Substitutions in a nanobody against an Actinomycetes cupin domain-containing protein

The target, a cupin domain-containing protein from Actinomycetes: MGDLFEESVNGSPAVNRFVDTIGFSFGVDARKSRLTPKSFDHLEVFLGVLEPYGSTGVEPYSHGDSEELLLVIDGEVEATVGDQTFHLSALDSLPYSSSKAHRVAESAGEQATVLWAIAPPSY

The starting nanobody, numbered sequentially along its chain, as is the target: QVQLQESGGGLVQAGGSLRLSCAASGSSVSLYNVTWYRQAPGKQREWVATMYRDGFPMYASSVEGRFTLSRDNAKNTVYLQMNSLKPEDTAVYYCNLKFLTAKYWGQGTQVTVSS

A model of the two together, with the target as the first chain:
């Protein structure tokens, strides 16, 4: 057997053109797109769009045991982490452990755009 | 300067169909999330459907299966095909283009569904 190895995907950096990014529906009236390659072992970033009163789901959830940051790019959301509730508007951020139950919902009746950064990946 | 013009509204009997158009000038619709909202008299504005920049559509549960989004980049237009219309679909329908903080609204087009 030769010295063939799986070709690395960590070559020269390339721009993610958002028009080429595949998104998917999640939660209630919400969509997210992965911004980091699935091959990353240390960092995972999603861009999210919540339609009016859309959310990560009806119930709070947890995943893995990662440090997670919610950042609001535009609009307003309500985030629940454990038994605490926080209101965030554009450029506000909320750090938390992904192992705590958490939920994010759009709270002003207009489409909101958010970002989640998760380290290490837990999805 | 981005401008939007909705068209295609009107009066239709229940069970009928209409196709709404959201035509843009001054920028390409493919750069935006294109959202249809509707508002009936005395009610809050309701989300109907979004065509995301990457071409995926998403629908409110009240219209899923009956309404279909499509995009024609050559005409710089997003369409909302509305089938199996019900009296509760009666509203002014608004088109919205949004990317980050940039937002543009049309003037709305009236849809009236008679029983």
């Amino acid at each position: 057997m030769g010295d063939l190895f799986e070709e690395s995907v960590n070559g020269s950096p390339a721009v993610n053109r958002f028009v080429d990014t595949i998104g998917f529906s999640f939660g209630v009236d919400a969509r997210k797109s992965r911004l980091t390659p699935k091959s990353f072992d240390h960092l995972e970033v999603f861009l999210g769009v919540l339609e009016p009163y859309g959310s990560t789901g009806v119930e709070p959830y947890s995943h893995g045991d990662s440090e997670e940051l919610l950042l609001v790019i535009d609009g307003e959301v309500e985030a629940t982490v454990g038994d605490q509730t926080f209101h965030l508007s554009a450029l506000d951020s909320l750090p938390y452990s992904s192992s705590k139950a958490h939920r994010v919902a759009e709270s002003a009746g207009e489409q909101a755009t958010v970002l989640w950064a998760i380290a290490p990946p837990s999805y | 300067q981005v401008q939007l013009q909705e068209s295609g509204g009107g009066l239709v009997q229940a069970g009928g169909s209409l196709r709404l158009s959201c035509a843009a000038s001054g920028s390409s619709v493919s750069l935006y999330n294109v959202t249809w909202y509707r508002q009936a008299p005395g009610k809050q504005r309701e989300w109907v459907a979004t065509m995301y920049r990457d071409g995926f559509p998403m629908y409110a549960s009240s219209v899923e299966g009956r309404f279909t989004l499509s995009r024609d980049n050559a005409k710089n237009t997003v369409y909302l095909q509305m089938n199996s219309l019900k009296p509760e679909d009666t509203a002014v329908y608004y088109c919205n283009l949004k990317f980050l903080t940039a937002k543009y609204w049309g003037q709305g087009t009236q849809v009236t569904v008679s029983s």

All structures and binding effects described here are predicted by computation, and none is measured in a laboratory.

The binder's Tyr52 lies against target Arg31 and Val49 and hydrogen-bonds to target Glu51. Its Arg53 touches target Phe18, its Phe56 touches target Arg31, and its Leu100 grazes target Ile73 and Asp74. What would you expect from p.Tyr52Met, p.Arg53Ser, p.Phe56Val and p.Leu100Thr together? Expect much weaker binding than in the starting design, which remains the reference. The mutant cannot be placed reliably on the target, perhaps because both aromatic rings beside target Arg31 are gone.

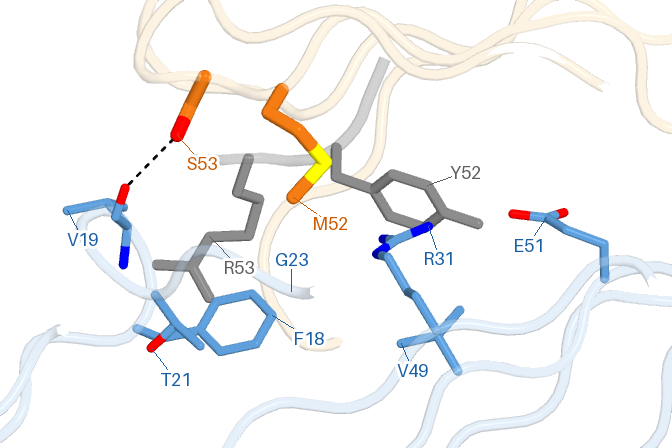
Binder p.Tyr52Met and p.Arg53Ser near target Phe18, Arg31 and Glu51, with old side chains gray, new ones orange and target residues blue. Each close-up shows one of several predicted models, with close polar atoms joined by dashes; the text follows the consensus of the predictions, so the two can differ.

The binder's Asp54 forms a salt bridge with target Arg31 and a hydrogen bond to the backbone of target Gly23. Does p.Asp54Gly, with p.Tyr52Pro, p.Arg53Gly and p.Leu100Ala, weaken or strengthen the grip? It greatly weakens the predicted grip, and no dependable complex emerges. Three consecutive CDR2 side chains lose their contacting groups, and a proline followed by two glycines may also reshape the loop.

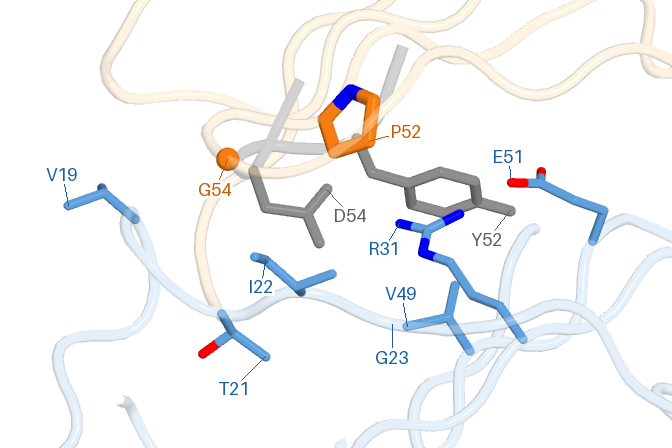
Binder p.Asp54Gly and p.Tyr52Pro, with target Gly23, Arg31 and Glu51.

The binder's Met58 rests on target Asp29 and Ala30, and its Arg53 on target Phe18. Is the effect of p.Arg53Gly with p.Met58Lys on affinity positive, negative or null? Strongly negative, by prediction, with the binding position left uncertain. Lysine might seem a partner for target Asp29, but target Arg31 is also nearby, and this spot may prefer an uncharged chain. The glycine could equally be responsible.

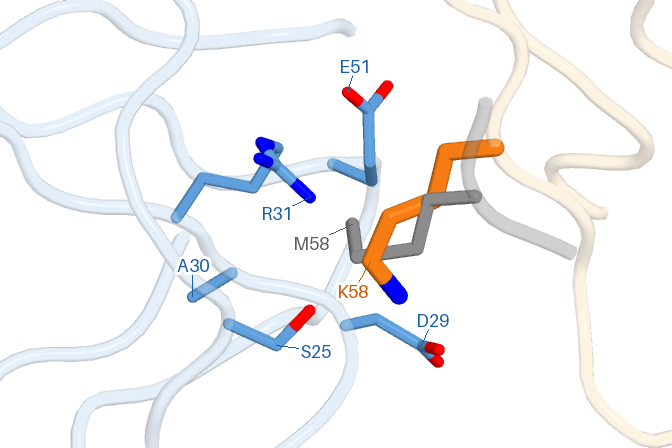
Binder p.Met58Lys, with target Asp29, Ala30 and Arg31.

The binder's Val29, in CDR1, makes no lasting contact, while its Phe56 leans on target Arg31. Does p.Val29Ile with p.Phe56Asp improve binding, or is it a liability? It improves predicted binding, and this mutant becomes the reference. The new Asp56 still lies against target Arg31 and adds a salt bridge to it. Since binder Ile29 stays out of contact, that charge pair is the likelier cause, though neither substitution is tested alone.

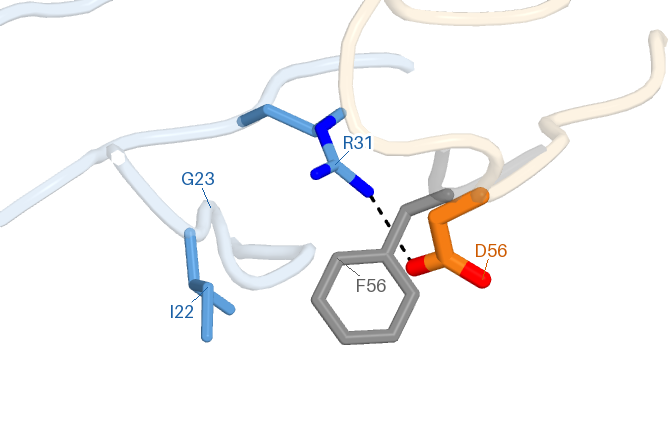
Binder p.Phe56Asp, with target Ile22, Gly23 and Arg31.

In this reference, binder Met58 touches target Ser25 and Asp29. What would you expect from p.Met58Glu together with the reversions p.Ile29Val and p.Asp56Phe? Expect far weaker binding, with no trustworthy placement. The reversions remove a partner for target Arg31, but they only restore the starting design, from which this mutant differs solely by Glu58. That points to the glutamate, possibly repelled by target Asp29.

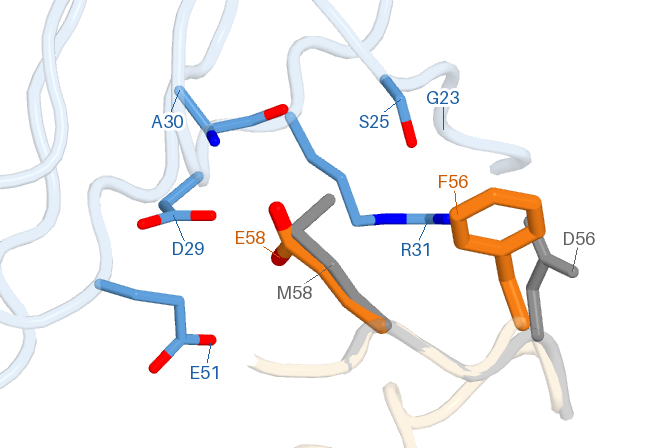
Binder p.Met58Glu and p.Asp56Phe, laid onto the earlier design's pose, with target Ser25, Asp29 and Arg31.

The binder's Asn33 hydrogen-bonds to target Gln111, and its Thr50 to target Glu51. Its Lys98 pairs with target Asp74 and bonds to the backbone of target Gln111. Do p.Asn33Tyr, p.Thr50Lys and p.Lys98Leu loosen or tighten the hold? They loosen the modelled hold sharply, and the new contacts cannot be established. Leucine cannot replace lysine's polar bonds, and the other two replacements may be too large for their sites.

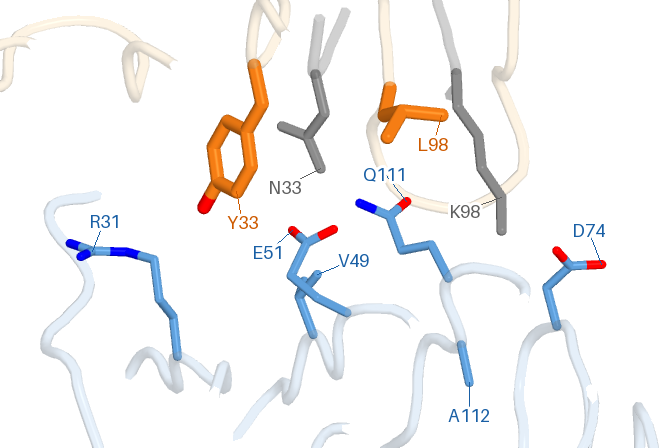
Binder p.Lys98Leu and p.Asn33Tyr, with target Glu51, Asp74 and Gln111.

Binder Thr50 bonds to target Glu51, and binder Asp56 pairs with target Arg31. Is the effect of p.Thr50Ile with p.Asp56Glu positive, negative or null? The computed effect on affinity is strongly negative. Ile50 touches target Glu51 but has no hydroxyl to offer it, and binder Trp47 also loses its hydrogen bond there. Glu56 only brushes target Arg31. A carboxylate deprived of its partners is probably costly, and the longer acid appears to fit poorly despite keeping the charge.

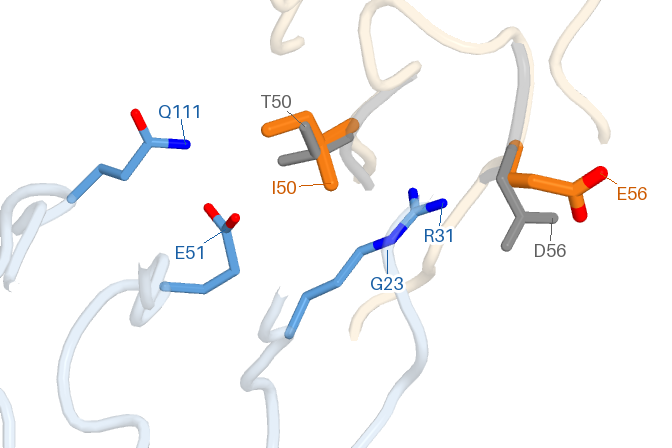
Binder p.Thr50Ile and p.Asp56Glu, with target Arg31 and Glu51.

The binder's Tyr52 spans target Arg31, Val49 and Glu51, while its Met58 meets target Ser25 and Asp29. Does p.Tyr52Ser with p.Met58Glu help binding, or is it a liability? It is predicted to be a severe liability, with no convincing complex. Serine keeps a hydroxyl but is probably too short to reach target Glu51, and glutamate at binder position 58 is already suspect.

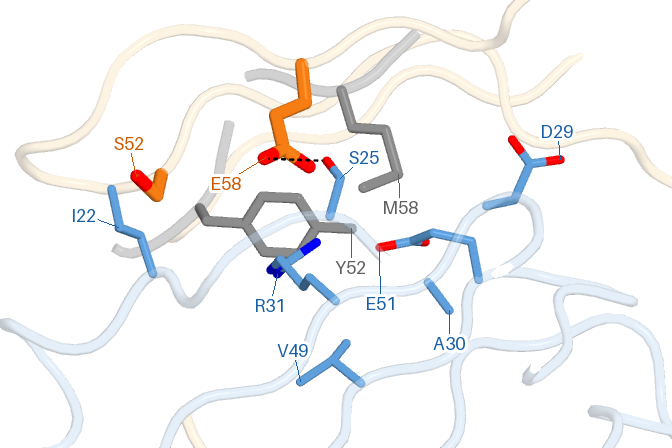
Binder p.Met58Glu and p.Tyr52Ser, with target Asp29, Arg31 and Glu51.

Binder Tyr52 and Asp54 both engage target Arg31. In CDR3, Lys98 pairs with target Asp74, which binder Leu100 just reaches. What should follow from p.Tyr52Leu, p.Asp54Tyr, p.Lys98Tyr and p.Leu100Met? Expect much weaker binding. The mutant has no reliable bound arrangement, plausibly because charge pairs are removed from both loops along with the hydroxyl that serves target Glu51.

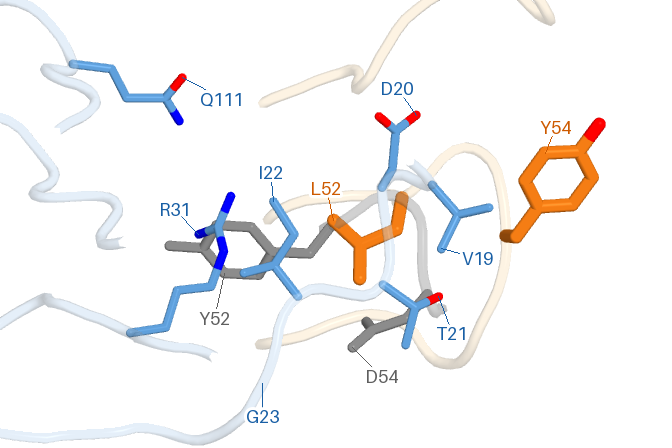
Binder p.Asp54Tyr and p.Tyr52Leu, with target Val19, Gly23 and Arg31.

The binder's Lys103 forms a salt bridge with target Glu110, and its Thr50 a hydrogen bond with target Glu51. Do p.Thr50Ile and p.Lys103Asp weaken or strengthen the grip? They weaken it greatly in the prediction, leaving the docking unresolved. Aspartate would turn attraction to target Glu110 into repulsion, though isoleucine, present in another poor mutant, may share the blame.

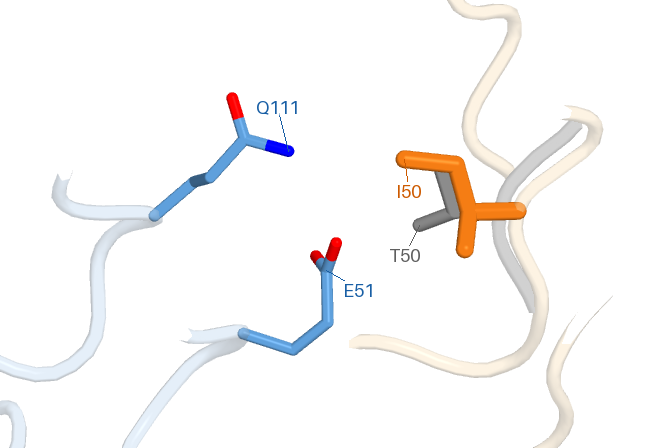
Binder p.Thr50Ile, with target Glu51 and Gln111.

Binder Asn33 bonds to target Gln111, and binder Asp54 to target Gly23 and Arg31. Is the effect of p.Asn33Asp with p.Asp54Tyr positive, negative or null? Negative for predicted affinity, though less drastically than the earlier losses. Asp33 hardly reaches target Gln111, Tyr54 lies on target Val19, and binder Asp56 loses its salt bridge. Binder Tyr37 and Thr50 gain packing on target Pro52 and Glu51, respectively, which apparently does not repay the lost polar bonds.

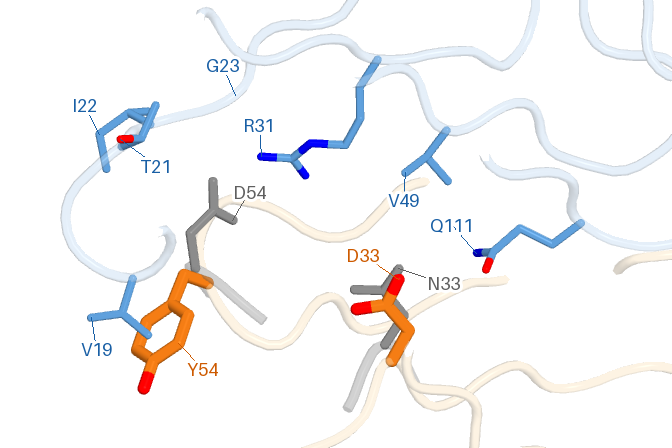
Binder p.Asp54Tyr and p.Asn33Asp, with target Val19, Arg31 and Gln111.

The reference still sets Tyr52 against target Arg31 and Glu51, Met58 against target Asp29, and Lys98 against target Asp74. Do p.Tyr52Leu, p.Met58Lys and p.Lys98Asn improve binding, or are they a liability? They are a major liability in the calculation, which gives no firm binding position. The lost ring, the added charge and the lost salt bridge could each contribute.

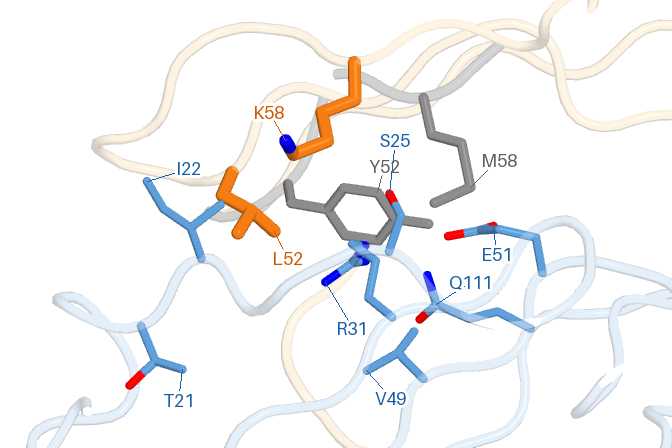
Binder p.Tyr52Leu and p.Met58Lys, with target Ser25, Arg31 and Glu51.

The binder's Phe99 rests on target Phe18 and its Thr101 on target Asp74. Its Asn33 bonds to target Gln111, and its Asp54 to target Gly23 and Arg31. What would you expect from p.Asn33Asp, p.Asp54Lys, p.Phe99Tyr and p.Thr101Tyr? Expect stronger binding, and all four pass into the new reference.

Binder Lys54 forms a salt bridge with target Asp20, touches target Ile22, and bonds through its backbone to target Arg31. Asp33 hydrogen-bonds to target Gln111, Tyr99 covers target Phe18 and Val19, and Tyr101 lies on target Ile73 and Asp74, bonding to the former's backbone. Binder Arg53 gains a bond to the backbone of target Val19, and binder Tyr37 and Thr50 gain packing, although binder Asp56 loses its salt bridge. The charge reversal probably works because lysine finds a different partner, but the tyrosines may deserve as much credit.

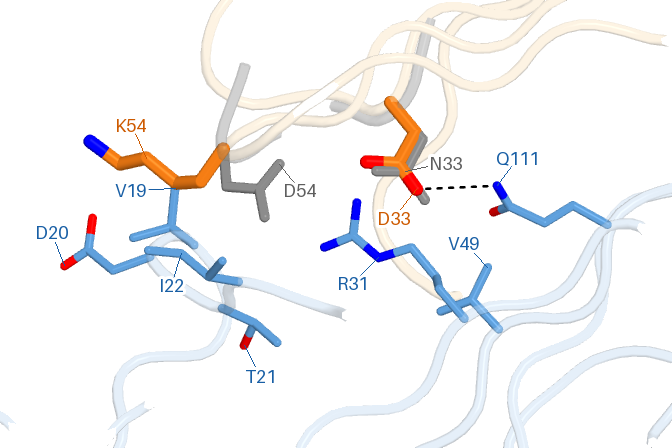
Binder p.Asp54Lys and p.Asn33Asp, with target Asp20, Ile22, Arg31 and Gln111.

Binder Tyr52 still meets target Arg31 and Glu51, Tyr59 skims target Asp29, and Tyr99 covers target Phe18 and Val19. Do p.Tyr52Ile, p.Tyr59Phe and p.Tyr99Phe weaken or strengthen the hold? The predicted hold is far weaker, and no clear complex results. The phenylalanines each remove only a hydroxyl, so losing both ring and hydroxyl at binder position 52 seems the likeliest cause.

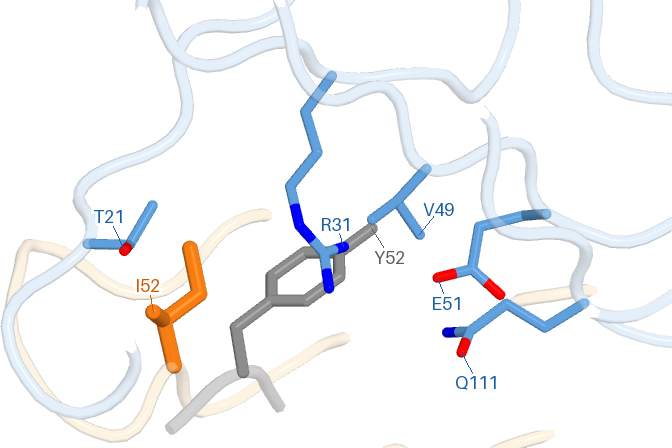
Binder p.Tyr52Ile, with target Arg31, Val49 and Glu51.

The binder's Arg53 now lies along target Phe18 and Val19 and bonds to their backbones. Its Leu31 grazes target Val19, its Tyr52 bonds to target Glu51, and its Tyr101 to target Ile73. Is the effect of p.Leu31Ile, p.Tyr52Leu, p.Arg53Glu and p.Tyr101Leu positive, negative or null? Strongly negative for computed affinity. Ile31 has no lasting contact, and the other replacements touch only faintly. The binder shifts, its Asp33 and Trp47 lose hydrogen bonds, and new contacts through its Tyr37, Gln44 and Lys103 seem unable to compensate.

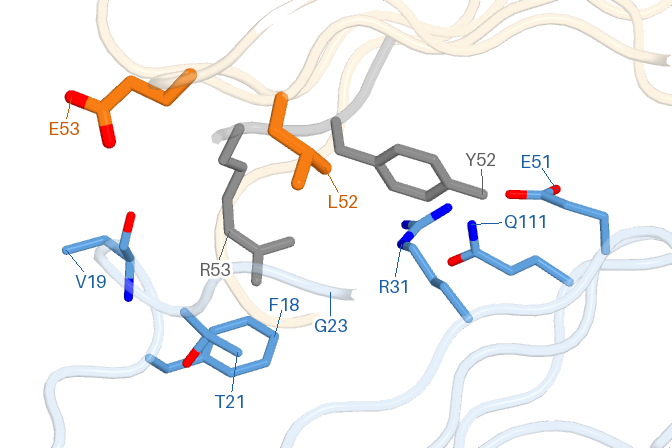
Binder p.Tyr52Leu and p.Arg53Glu, with target Val19, Thr21 and Arg31.

Binder Arg53 holds target Phe18 and Val19, while binder Lys98 holds target Asp74 and Gln111. Does p.Arg53Tyr with p.Lys98Trp improve binding, or is it a liability? It is a large predicted liability. The binder docks differently, with Tyr53 on target Arg34 and Lys38, and Trp98 on target Ile22, Gly23 and Phe24. This suggests that the original arrangement cannot accommodate one or both rings, or depends on the polar bonds they remove.

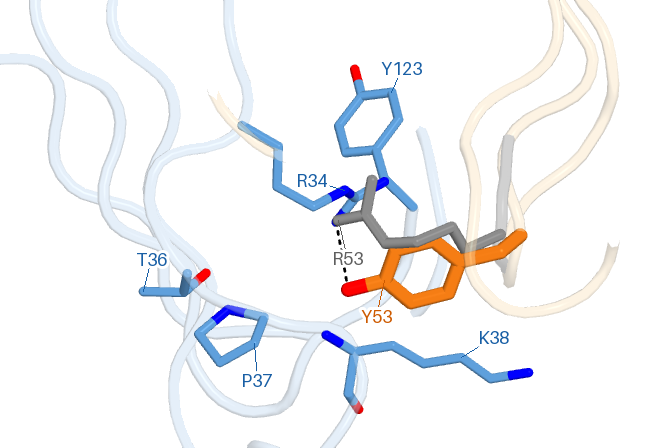
Binder p.Arg53Tyr, with the old binder laid onto the mutant's pose, near target Arg34 and Lys38.

The binder's Val34 and Pro57 make no persistent contact, whereas its Arg53 bonds to the backbones of target Phe18 and Val19. What would you expect from p.Val34Thr, p.Arg53Ile and p.Pro57Glu? Expect stronger binding, which makes this mutant the reference. Ile53 settles on target Val19, a reasonable nonpolar match, while Thr34 and Glu57 remain out of contact. The binder shifts so that its Tyr37 hydrogen-bonds to target Glu51 in place of its Trp47, its Gln44 meets target Tyr53, and its Tyr52 meets target Ile22. Its Asp33 releases target Gln111. A similar shift accompanies the poor Glu53 mutant, so the shift alone cannot explain the gain. Isoleucine's packing may help, but its contribution is not isolated.

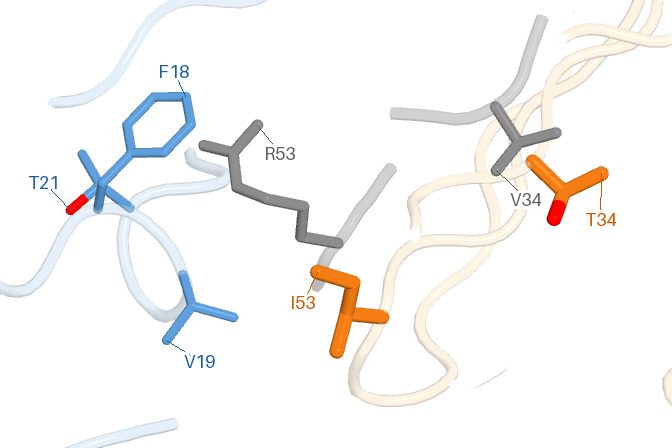
Binder p.Arg53Ile and p.Val34Thr, with target Phe18, Val19 and Thr21.

Binder Tyr52 now hydrogen-bonds to target Arg31 and, like binder Asp56, touches target Ile22. Binder Tyr99 and Leu100 rest on target Phe18. Do p.Tyr52Trp, p.Asp56Trp, p.Tyr99Phe and p.Leu100Met weaken or strengthen the grip? They weaken the modelled grip greatly. Trp52 touches target Arg31 without the hydrogen bond, and Met100 loses steady contact. Trp56 lies on target Asp20 and Ile22, and Phe99 on target Phe18 and Val19, but extra aromatic surface appears a poor exchange for the lost interactions.

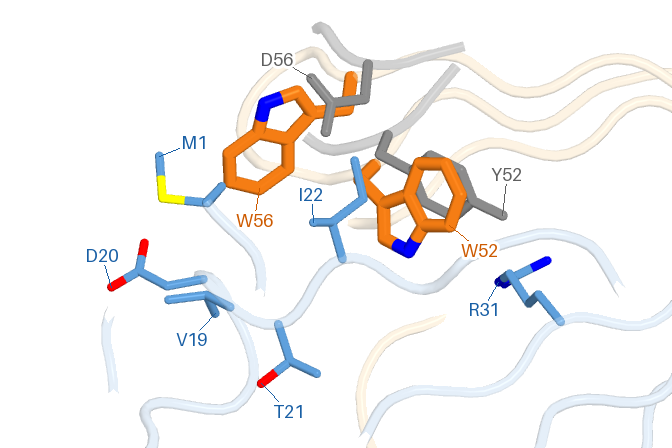
Binder p.Tyr52Trp and p.Asp56Trp, with target Asp20, Ile22 and Arg31.

The best design overall carries p.Val29Ile, p.Asn33Asp, p.Val34Thr, p.Arg53Ile, p.Asp54Lys, p.Phe56Asp, p.Pro57Glu, p.Phe99Tyr and p.Thr101Tyr. It is predicted to bind far better than the starting nanobody, with a confidently modelled interface.

Its sequence: QVQLQESGGGLVQAGGSLRLSCAASGSSISLYDTTWYRQAPGKQREWVATMYIKGDEMYASSVEGRFTLSRDNAKNTVYLQMNSLKPEDTAVYYCNLKYLYAKYWGQGTQVTVSS

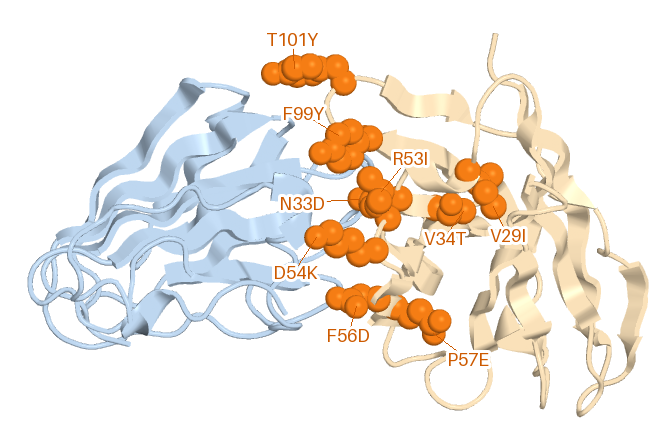
The whole final complex, with the target pale blue, the binder pale orange and side chains that differ from the start as orange spheres.

The predictions favor a binder whose CDR2 keeps tyrosine at 52 against target Arg31 and an uncharged methionine at 58, which ends up on target Ile22, Phe24 and Arg31. Every mutant replacing either fares far worse, though always alongside other substitutions relative to its reference. Between them, the favored residues are isoleucine at 53 for target Val19, lysine at 54 for target Asp20, and a short aspartate at 56 beside target Ile22. In CDR3, Tyr99 and Leu100 cover target Phe18, and Lys98 bonds to target Gln111.

The binder's framework contributes too: Arg45 pairs with target Glu110, Gln44 meets target Tyr53, Trp47 lies on target Asp29 and Glu51, and Tyr37 gives that glutamate a hydrogen bond. The predictions disfavor leaving target Glu51 without a donor. On the binder, they argue against combinations containing isoleucine at 50, glycine at 53, a charge at 58, or replacements for the lysines at 98 and 103, and against trading established polar bonds for bulk alone.